# Design review: a nanobody against a YqaJ domain protein

The target was a YqaJ viral recombinase domain-containing protein from 16SrI, possibly a single domain of it. The site combined strands with neighbouring helices and loops, and the binder was a 119-residue nanobody.

Target sequence: MFSASLDGYNEKTNTLLEIKCPYVDENNNISSTWNGFFSHQEVPLNYGAQVQCQLYCSQAQFAYFLVYFRDTNYHLVRIYQDNNFINQMITDSKKYLELLHNAKQKLF

Starting nanobody: QVQLVESGGGLVQAGGSLRLSCGASGTISSVFNVGWYRQASGKQRELVASITDIGVINYADSVKGRFTISRDNAKNTVYLQMNSLKPEDTAVYYCKAVRIYGPRSLHYWGQGTQVTVSS

The predicted pose of the binder on its target:
């Protein structure tokens, strides 16, 4: 049902790695997308949802989320599997597939 | 259901040291990222130092070399050792615990402890 692209996956430890290299302009500004990440450890919503999909598809319980700036400046956090989010994603996907099946009479 | 309690604040002369403690109740302290923030009167709350559940540490430029964050998982406590204190370090210091899920994350704040550095 779901698929995901992975930046890194270690099969022995069932560990995911996602790496982001945000653009930093010459005045050391970054996209407002990242404002909450550095001050409050808030992962941007679209990347957080992507990582939850990757966690579900891989059955891993967490992913390493590495955000790299210039030089040696980086932030590394774990993003933990959110069972409530994943259960809702599964429920919504089942409703969609059910509607598609009824409309097209096709099986996955 | 994580409660955070800061302690160790007080009045200290410039050049002195203080050690702040952030104790956590509940079952989840070792999997939380913890940060120390400060808010001076009339200013916005700013990140001072953070330590993740895997031990990755970050400092604000204004405190690098003077402050050290550390974590004792057995005591469920995060510390901020503040050395070479300056009057501009005067603020209410808060600890914050975060467990990152992405689309939603759990955030808990302590009530704060006052640090006053006299010249």
């Amino acid at each position: 049902m779901f698929s995901a692209s992975l930046d890194g996956y270690n099969e022995k430890t069932n560990t995911l790695l996602e790496i982001k290299c945000p653009y930093v302009d010459e005045n050391n500004n970054i996209s407002s997308t990242w404002n909450g990440f550095f001050s409050h450890q808030e992962v941007p919503l679209n990347y957080g949802a992507q990582v939850q999909c990757q966690l579900y598809c891989s059955q891993a319980q967490f992913a390493y989320f590495l955000v790299y700036f210039r030089d040696t400046n980086y932030h590394l956090v774990r993003i933990y599997q959110d069972n409530n989010f994943i259960n809702q994603m599964i429920t919504d996907s089942k409703k969609y597939l059910e509607l598609l099946h009824n409309a097209k009479q096709k099986l996955f | 259901q994580v409660q955070l309690v800061e302690s160790g604040g007080g009045l200290v002369q410039a050049g002195g040291s203080l050690r702040l403690s952030c104790g956590a109740s509940g079952t989840i302290s070792s999997v939380f990222n913890v940060g120390w923030y400060r808010q001076a009167s009339g200013k916005q709350r700013e990140l001072v130092a953070s330590i993740t559940d895997i031990g990755v540490i970050n400092y604000a430029d204004s405190v690098k070399g003077r402050f050290t964050i550390s974590r004792d998982n057995a005591k469920n406590t995060v510390y901020l050792q503040m050395n070479s204190l300056k009057p501009e370090d005067t603020a209410v210091y808060y600890c914050k615990a975060v467990r990152i899920y992405g689309p939603r994350s759990l955030h808990y704040w302590g009530q704060g402890t006052q640090v006053t550095v006299s010249s």

All structures and outcomes were computed, not measured. Numbering runs sequentially along each chain, not by an antibody scheme, and residues belong to the binder unless marked as the target's. Each variant was compared with the parent sequence, the best design up to that point.

## 1. Pro103Ala

The predicted binding call for Pro103Ala in CDR3 was a loss. The proline had rested against target Gly48, Ala49, Gln52 and Phe85, whereas the variant could not be placed reliably. The ring probably supplied both nonpolar surface and loop rigidity.

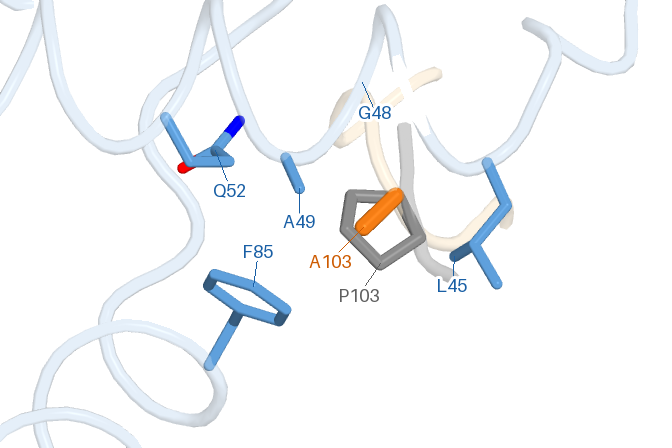
Pro103Ala is shown with the old side chain gray, the new one orange, and target Leu45, Gly48, Ala49, Gln52 and Phe85 blue. Dashes in these pictures mark polar contacts in a single prediction; the text follows the consensus of the predictions, so the two can differ.

## 2. Val98Ile

When introduced into CDR3, Val98Ile improved predicted binding and was carried forward. Valine had only grazed target His40 and Gln41, while isoleucine packed against that glutamine, suggesting that the extra carbon closed a gap. Framework Tyr37 also gained contact with target His40.

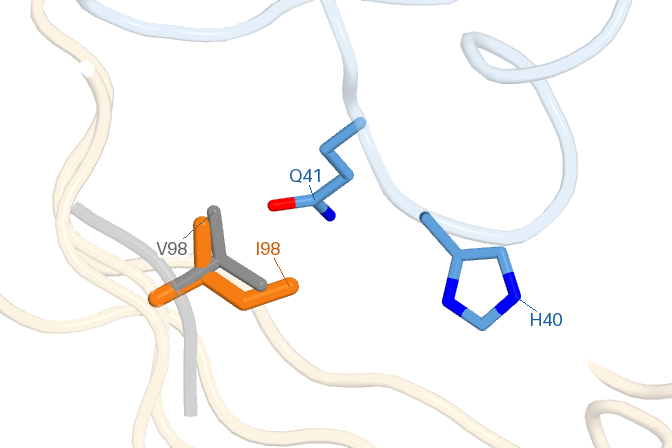
Val98Ile is shown beside target His40 and Gln41.

## 3. Val34Thr

Val34Thr in CDR1 neither helped nor hurt modelled binding appreciably, and was not kept. Neither residue engaged the target steadily, which may explain why a hydroxyl was tolerated. Asp53 lost its salt bridge to target Arg78 without evident cost.

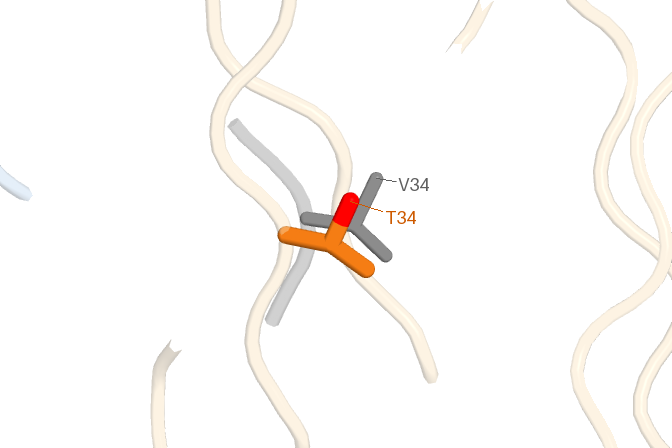
Val34Thr is shown with no target residue close enough to draw.

## 4. Thr52Lys, Tyr101Trp and Gly102Ser

Predicted affinity with Thr52Lys, Tyr101Trp and Gly102Ser fell far below that of the parent sequence, and no dependable pose emerged. Tyr101 had lain against target Tyr80, Gln81 and Asp82, while Gly102 and CDR2's Thr52 had made only light contact. Larger side chains may have crowded the interface, but no single edit could be blamed.

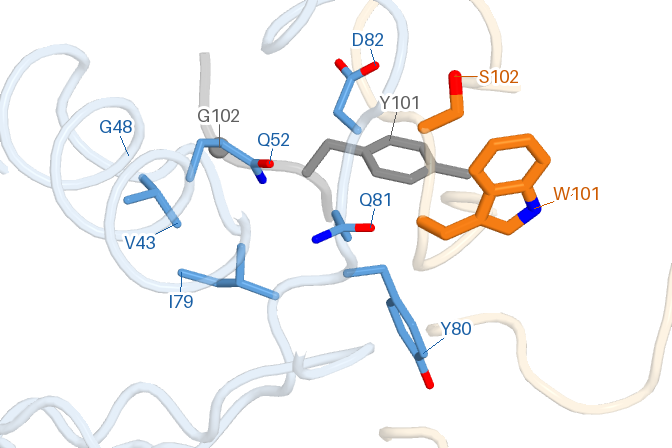
Tyr101Trp and Gly102Ser are overlaid on the parent pose near target Val43, Gly48, Gln52 and Ile79 to Asp82.

## 5. Lys96Thr, Tyr101Leu and His107Gln

The verdict on the CDR3 edits Lys96Thr, Tyr101Leu and His107Gln was reduced predicted binding. The shorter Thr96 lost lysine's hydrogen bond to target His40, although Gln107 bonded to that residue's backbone. Leu101 preserved most of tyrosine's contacts but missed target Gln81. These contributions could not be separated.

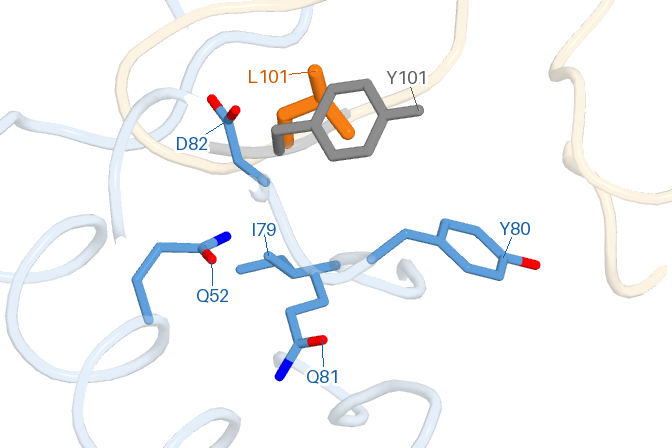
Tyr101Leu is shown with target Gln52 and Ile79 to Asp82.

## 6. Ile100Gly

With Ile100Gly in CDR3, the predicted hold on the target became much looser. Isoleucine had packed against target Gln41, Val77 and Ile79 and shared a backbone hydrogen bond with target Tyr80. Glycine left the pose uncertain, probably by removing a hydrophobic anchor and making the loop more flexible.

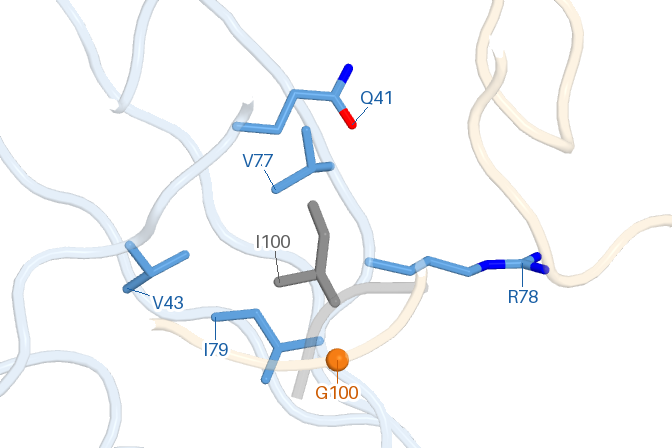
Ile100Gly is overlaid on the parent pose beside target Gln41, Val43 and Val77 to Ile79.

## 7. Gly55Asp, Arg99Lys and Ser105Asn

The predicted binding call for Gly55Asp, Arg99Lys and Ser105Asn was a gain, and all three were carried forward. Position 55 in CDR2 still lacked steady contact. In CDR3, Lys99 lay against target Tyr80 as arginine had, and Asn105 brushed target Glu42.

Elsewhere, Tyr37, Asn58 and Lys96 gained hydrogen bonds to target Gln41, His75 and the His40 backbone, respectively, while Asn33 and Tyr37 lost earlier ones. The benefit may have been indirect and could be credited only to the group.

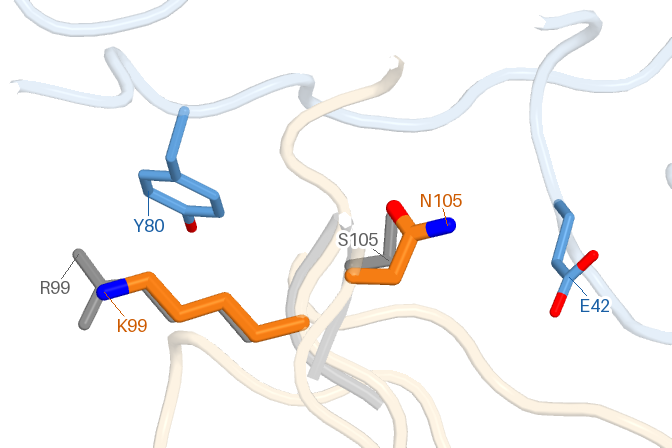
Arg99Lys and Ser105Asn are shown with target Glu42 and Tyr80.

## 8. Asn58Tyr, Ile100Leu and Pro103Tyr

Introduced together, Asn58Tyr, Ile100Leu and Pro103Tyr severely impaired predicted binding. Tyr58 in CDR2 lost asparagine's hydrogen bond and packing with target His75. Leu100 remained well packed, and Tyr103 formed hydrogen bonds to target Asp82 and the Phe85 backbone but left target Gly48, Ala49 and Gln52. The new contacts apparently did not compensate.

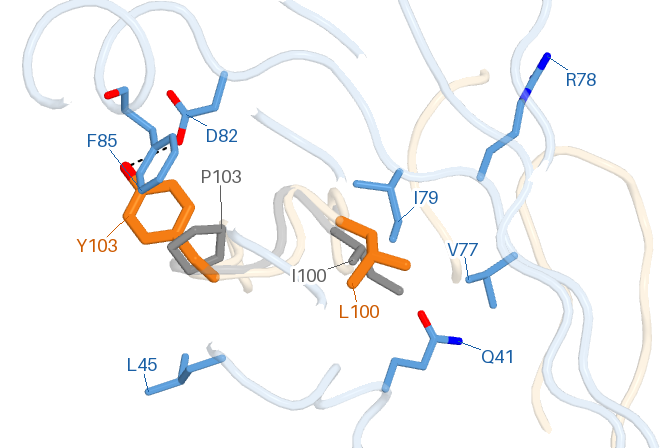
Ile100Leu and Pro103Tyr are shown with target Gln41, Leu45, Val77 to Ile79, Asp82 and Phe85.

## 9. Val31Leu

On evaluation, Val31Leu in CDR1 hurt modelled binding. Valine had packed against target Tyr80, but leucine made no lasting contact, and Phe32 met that ring instead. The shorter side chain seemed to fit this edge better.

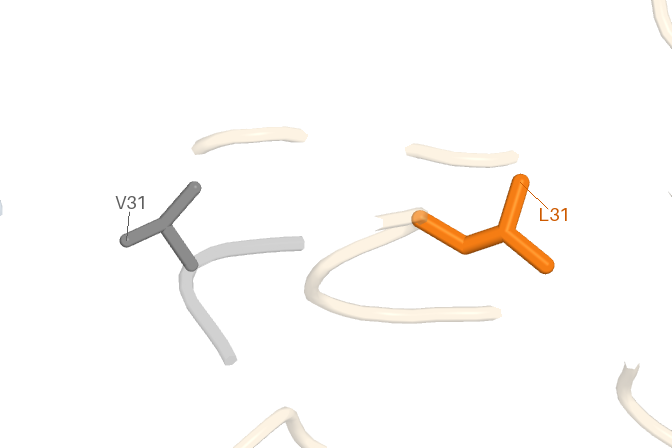
Val31Leu is shown with the old binder laid onto the new pose and no target residue within drawing range.

## 10. Ser30Glu

Predicted affinity for Ser30Glu in CDR1 stayed near that of the parent sequence, which was retained. Both residues merely skimmed target Arg78 and Tyr80, and the added negative charge formed no salt bridge with the arginine.

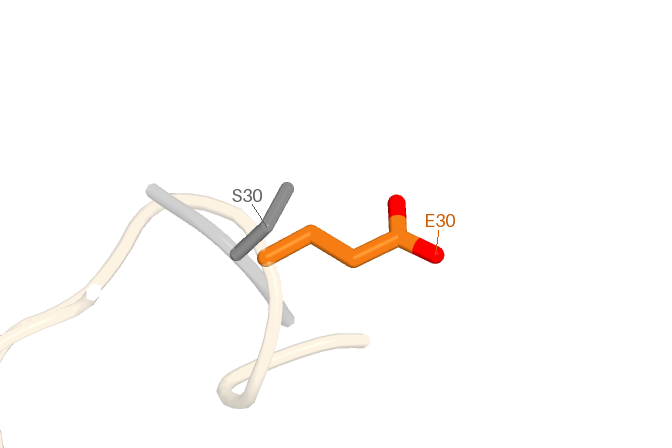
Ser30Glu is shown with no target residue near enough to draw.

## 11. Ile98Val

The verdict on the reversion Ile98Val was essentially unchanged predicted binding, so isoleucine stayed. Packing against target Gln41 dwindled to a light touch, but Ile100 picked up contact there. Isoleucine's earlier advantage apparently depended on the surrounding sequence.

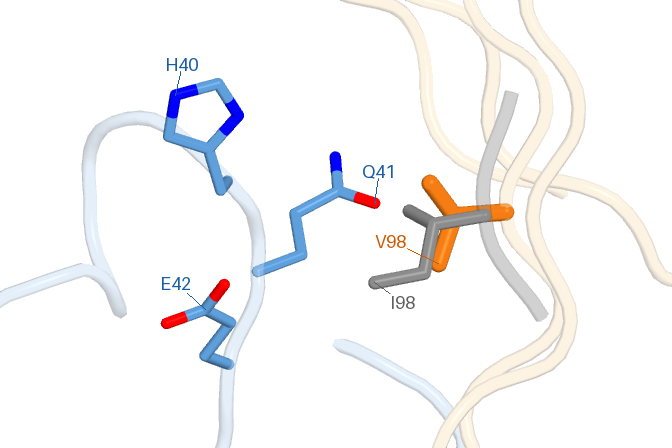
Ile98Val is shown beside target His40, Gln41 and Glu42.

## 12. Tyr101His

Tyr101His greatly loosened the predicted hold on the target, leaving no trustworthy pose. Tyrosine had covered target Tyr80 to Asp82 while its backbone bonded to target Gln52. Since leucine had retained a pose in variant 5, histidine's polarity may have been the problem more than its smaller size.

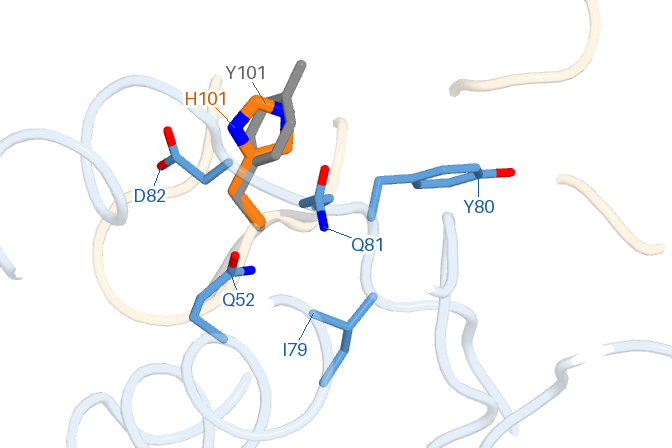
Tyr101His is shown with target Gln52 and Ile79 to Asp82.

## 13. Ile98His

The computed binding call for Ile98His was a loss. Histidine still packed against target Gln41 and added a hydrogen bond to its backbone, while Tyr37 lost its bond to the same residue. The new bond may not have repaid the cost of burying a polar ring.

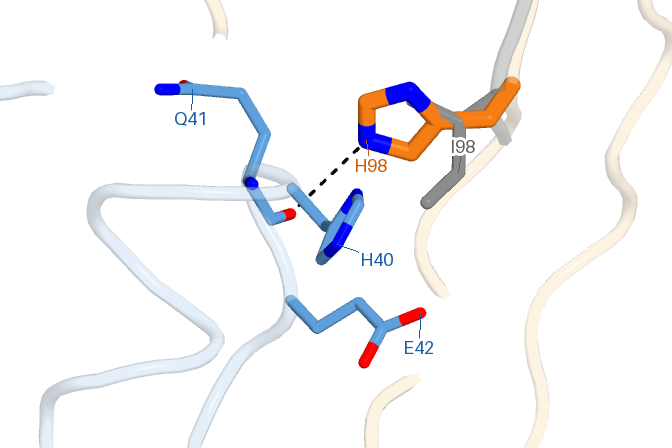
Ile98His is shown beside target His40, Gln41 and Glu42.

## 14. Val34Thr, Thr52Asn and Ile98Val

When combined, Val34Thr, Thr52Asn and Ile98Val sharply impaired predicted binding. Asn52 turned a glancing contact with target Leu76 into a hydrogen bond to its backbone, but Val56 and Asn58 lost their packing against target Leu76 and His75.

The other two edits had each been neutral alone, pointing to Thr52Asn or the combination. Ile98Val alone had shed the same packing, however, so these contacts did not explain the drop.

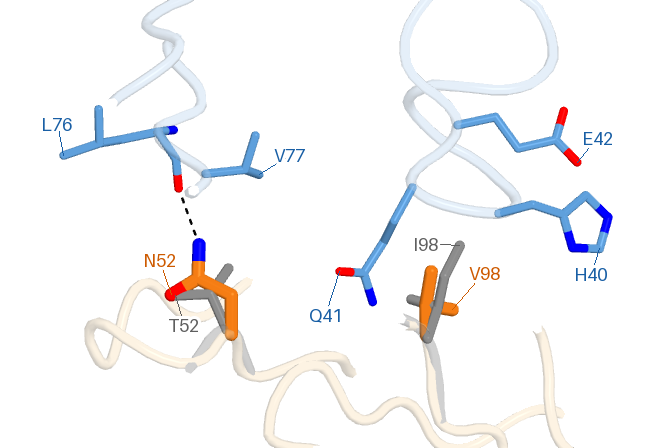
Ile98Val and Thr52Asn are shown with target His40 to Glu42, Leu76 and Val77.

## 15. Ile98Leu

Binding was modelled for Ile98Leu, which hurt it. Leucine kept the packing against target Gln41, but Tyr37 lost its bond there and Ile100 withdrew from target Val43. Isoleucine and valine both branch next to the backbone, a shape that may have supported the loop better than leucine or histidine did.

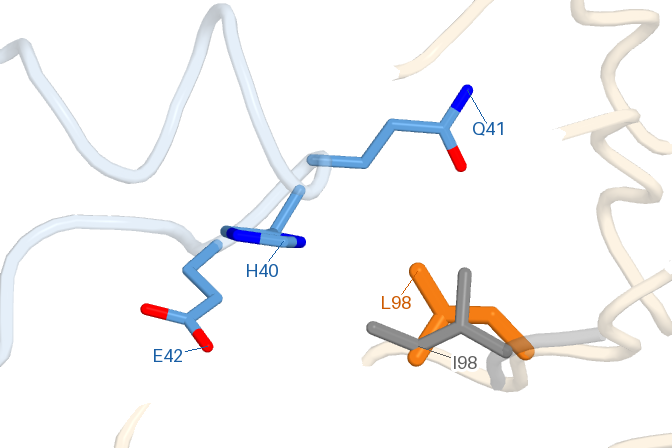
Ile98Leu is shown beside target His40, Gln41 and Glu42.

## 16. Thr52Trp, Lys99Trp and Arg104Thr

Expected affinity declined steeply with Thr52Trp, Lys99Trp and Arg104Thr, and the binder had no reliable placement. In the parent sequence, Thr52 had grazed target Leu76 and Val77, Lys99 had lain on target Tyr80, and Arg104 had formed a salt bridge with target Asp82. Added bulk and lost charge were both plausible causes.

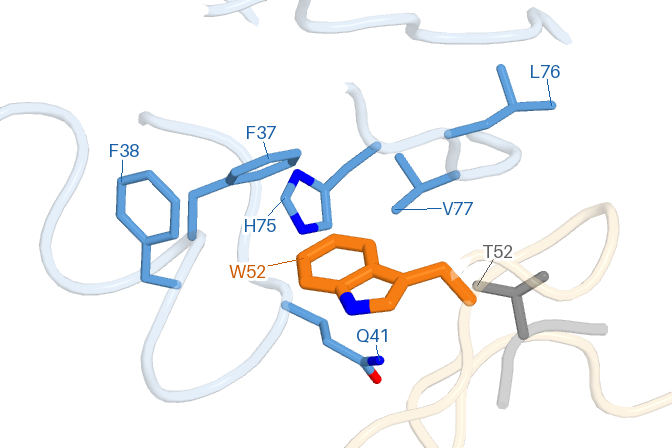
Thr52Trp is shown with target Phe37, Phe38, Gln41 and His75 to Val77.

## 17. Gly102Pro

The verdict on Gly102Pro in CDR3 was reduced predicted binding. Proline packed against target Val43, Gly48 and Ile79, which glycine had scarcely reached, and its backbone bonded to target Gln52. Ile100 meanwhile lost contact with target Val43. The loop may have needed backbone angles that proline could not adopt.

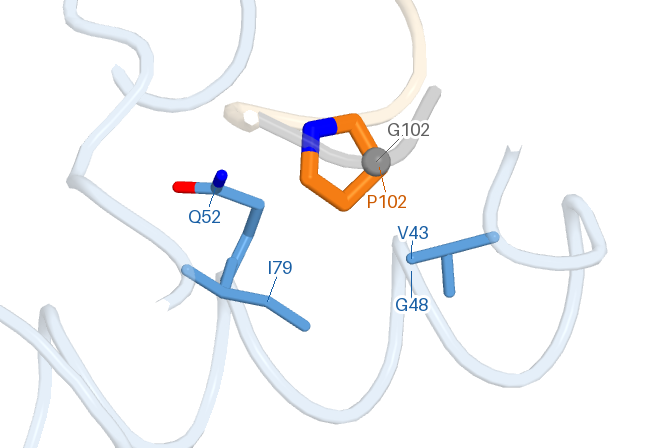
Gly102Pro is shown with target Val43, Gly48, Gln52 and Ile79.

## 18. Asn33Gln

With Asn33Gln in CDR1, the modelled hold became looser. The longer amide packed against target Gln41, which asparagine had only brushed, and framework Leu47 gained contacts too. The contacts did not account for the loss.

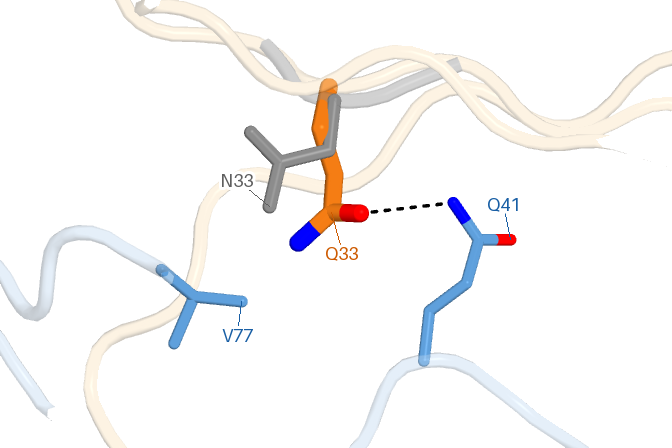
Asn33Gln is shown with target Gln41 and Val77.

## 19. His107Asp

The predicted binding call for His107Asp in CDR3 was a gain, and the edit was kept. Neither residue contacted the target steadily. Asn33 regained its hydrogen bond to target Gln41, and Tyr37 switched its bond from that residue to the target Ser39 backbone. Similar shifts had accompanied the loss with Gly102Pro, so the gain remained unexplained, although an effect on charge or loop shape was possible.

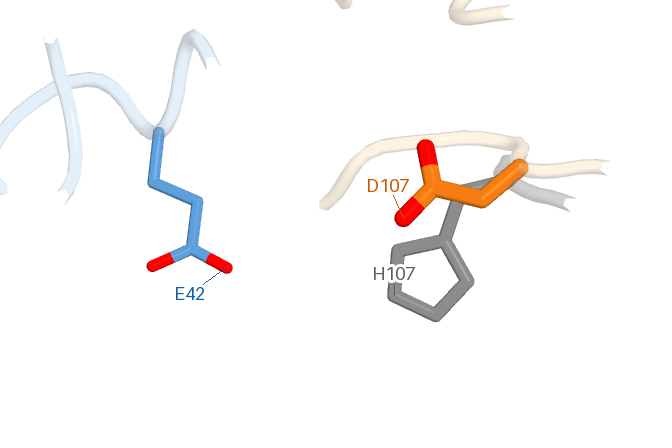
His107Asp is shown with target Glu42.

## The resulting design

The best design carried Gly55Asp, Val98Ile, Arg99Lys, Ser105Asn and His107Asp. Its predicted binding was far better than the starting nanobody's, and its interface was modelled with confidence.

Final sequence: QVQLVESGGGLVQAGGSLRLSCGASGTISSVFNVGWYRQASGKQRELVASITDIDVINYADSVKGRFTISRDNAKNTVYLQMNSLKPEDTAVYYCKAIKIYGPRNLDYWGQGTQVTVSS

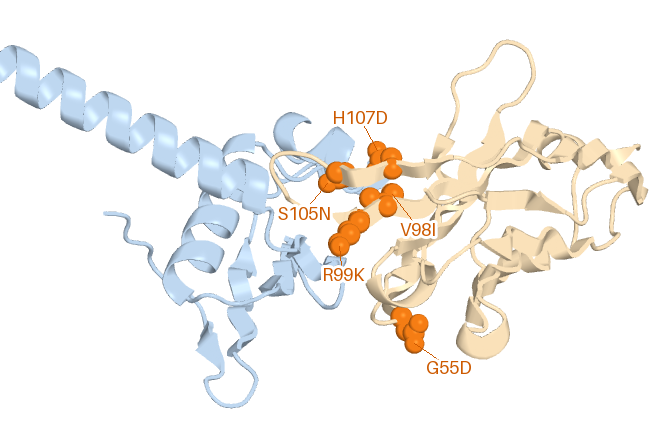
The final complex is shown with the target pale blue, the binder pale orange and the changed side chains as orange spheres.

## What the predictions favored

The predictions favored an interface centered on CDR3: hydrophobic Ile100 against target Val77 and Ile79, Tyr101 across target Tyr80 to Asp82, flexible Gly102, and Pro103 against target Gly48, Gln52 and Phe85. Position 98 suited isoleucine or valine beside target Gln41. In CDR1, compact Val31 and Asn33 fared better than their longer relatives.

Supporting contacts, not tested individually, paired Lys96 with target His40, positive Arg104 with target Asp82, Asn58 with target His75, and nonpolar Ile54 and Val56 with target Leu76.

The predictions disfavored trimming positions 100 or 103, histidine at 98 or 101, leucine at 98 and proline at 102. Every variant that enlarged Thr52 fared far worse, though always alongside other edits. Extra contacts alone did not reliably help: the favored designs preserved residues 100 to 104 and adjusted positions around them.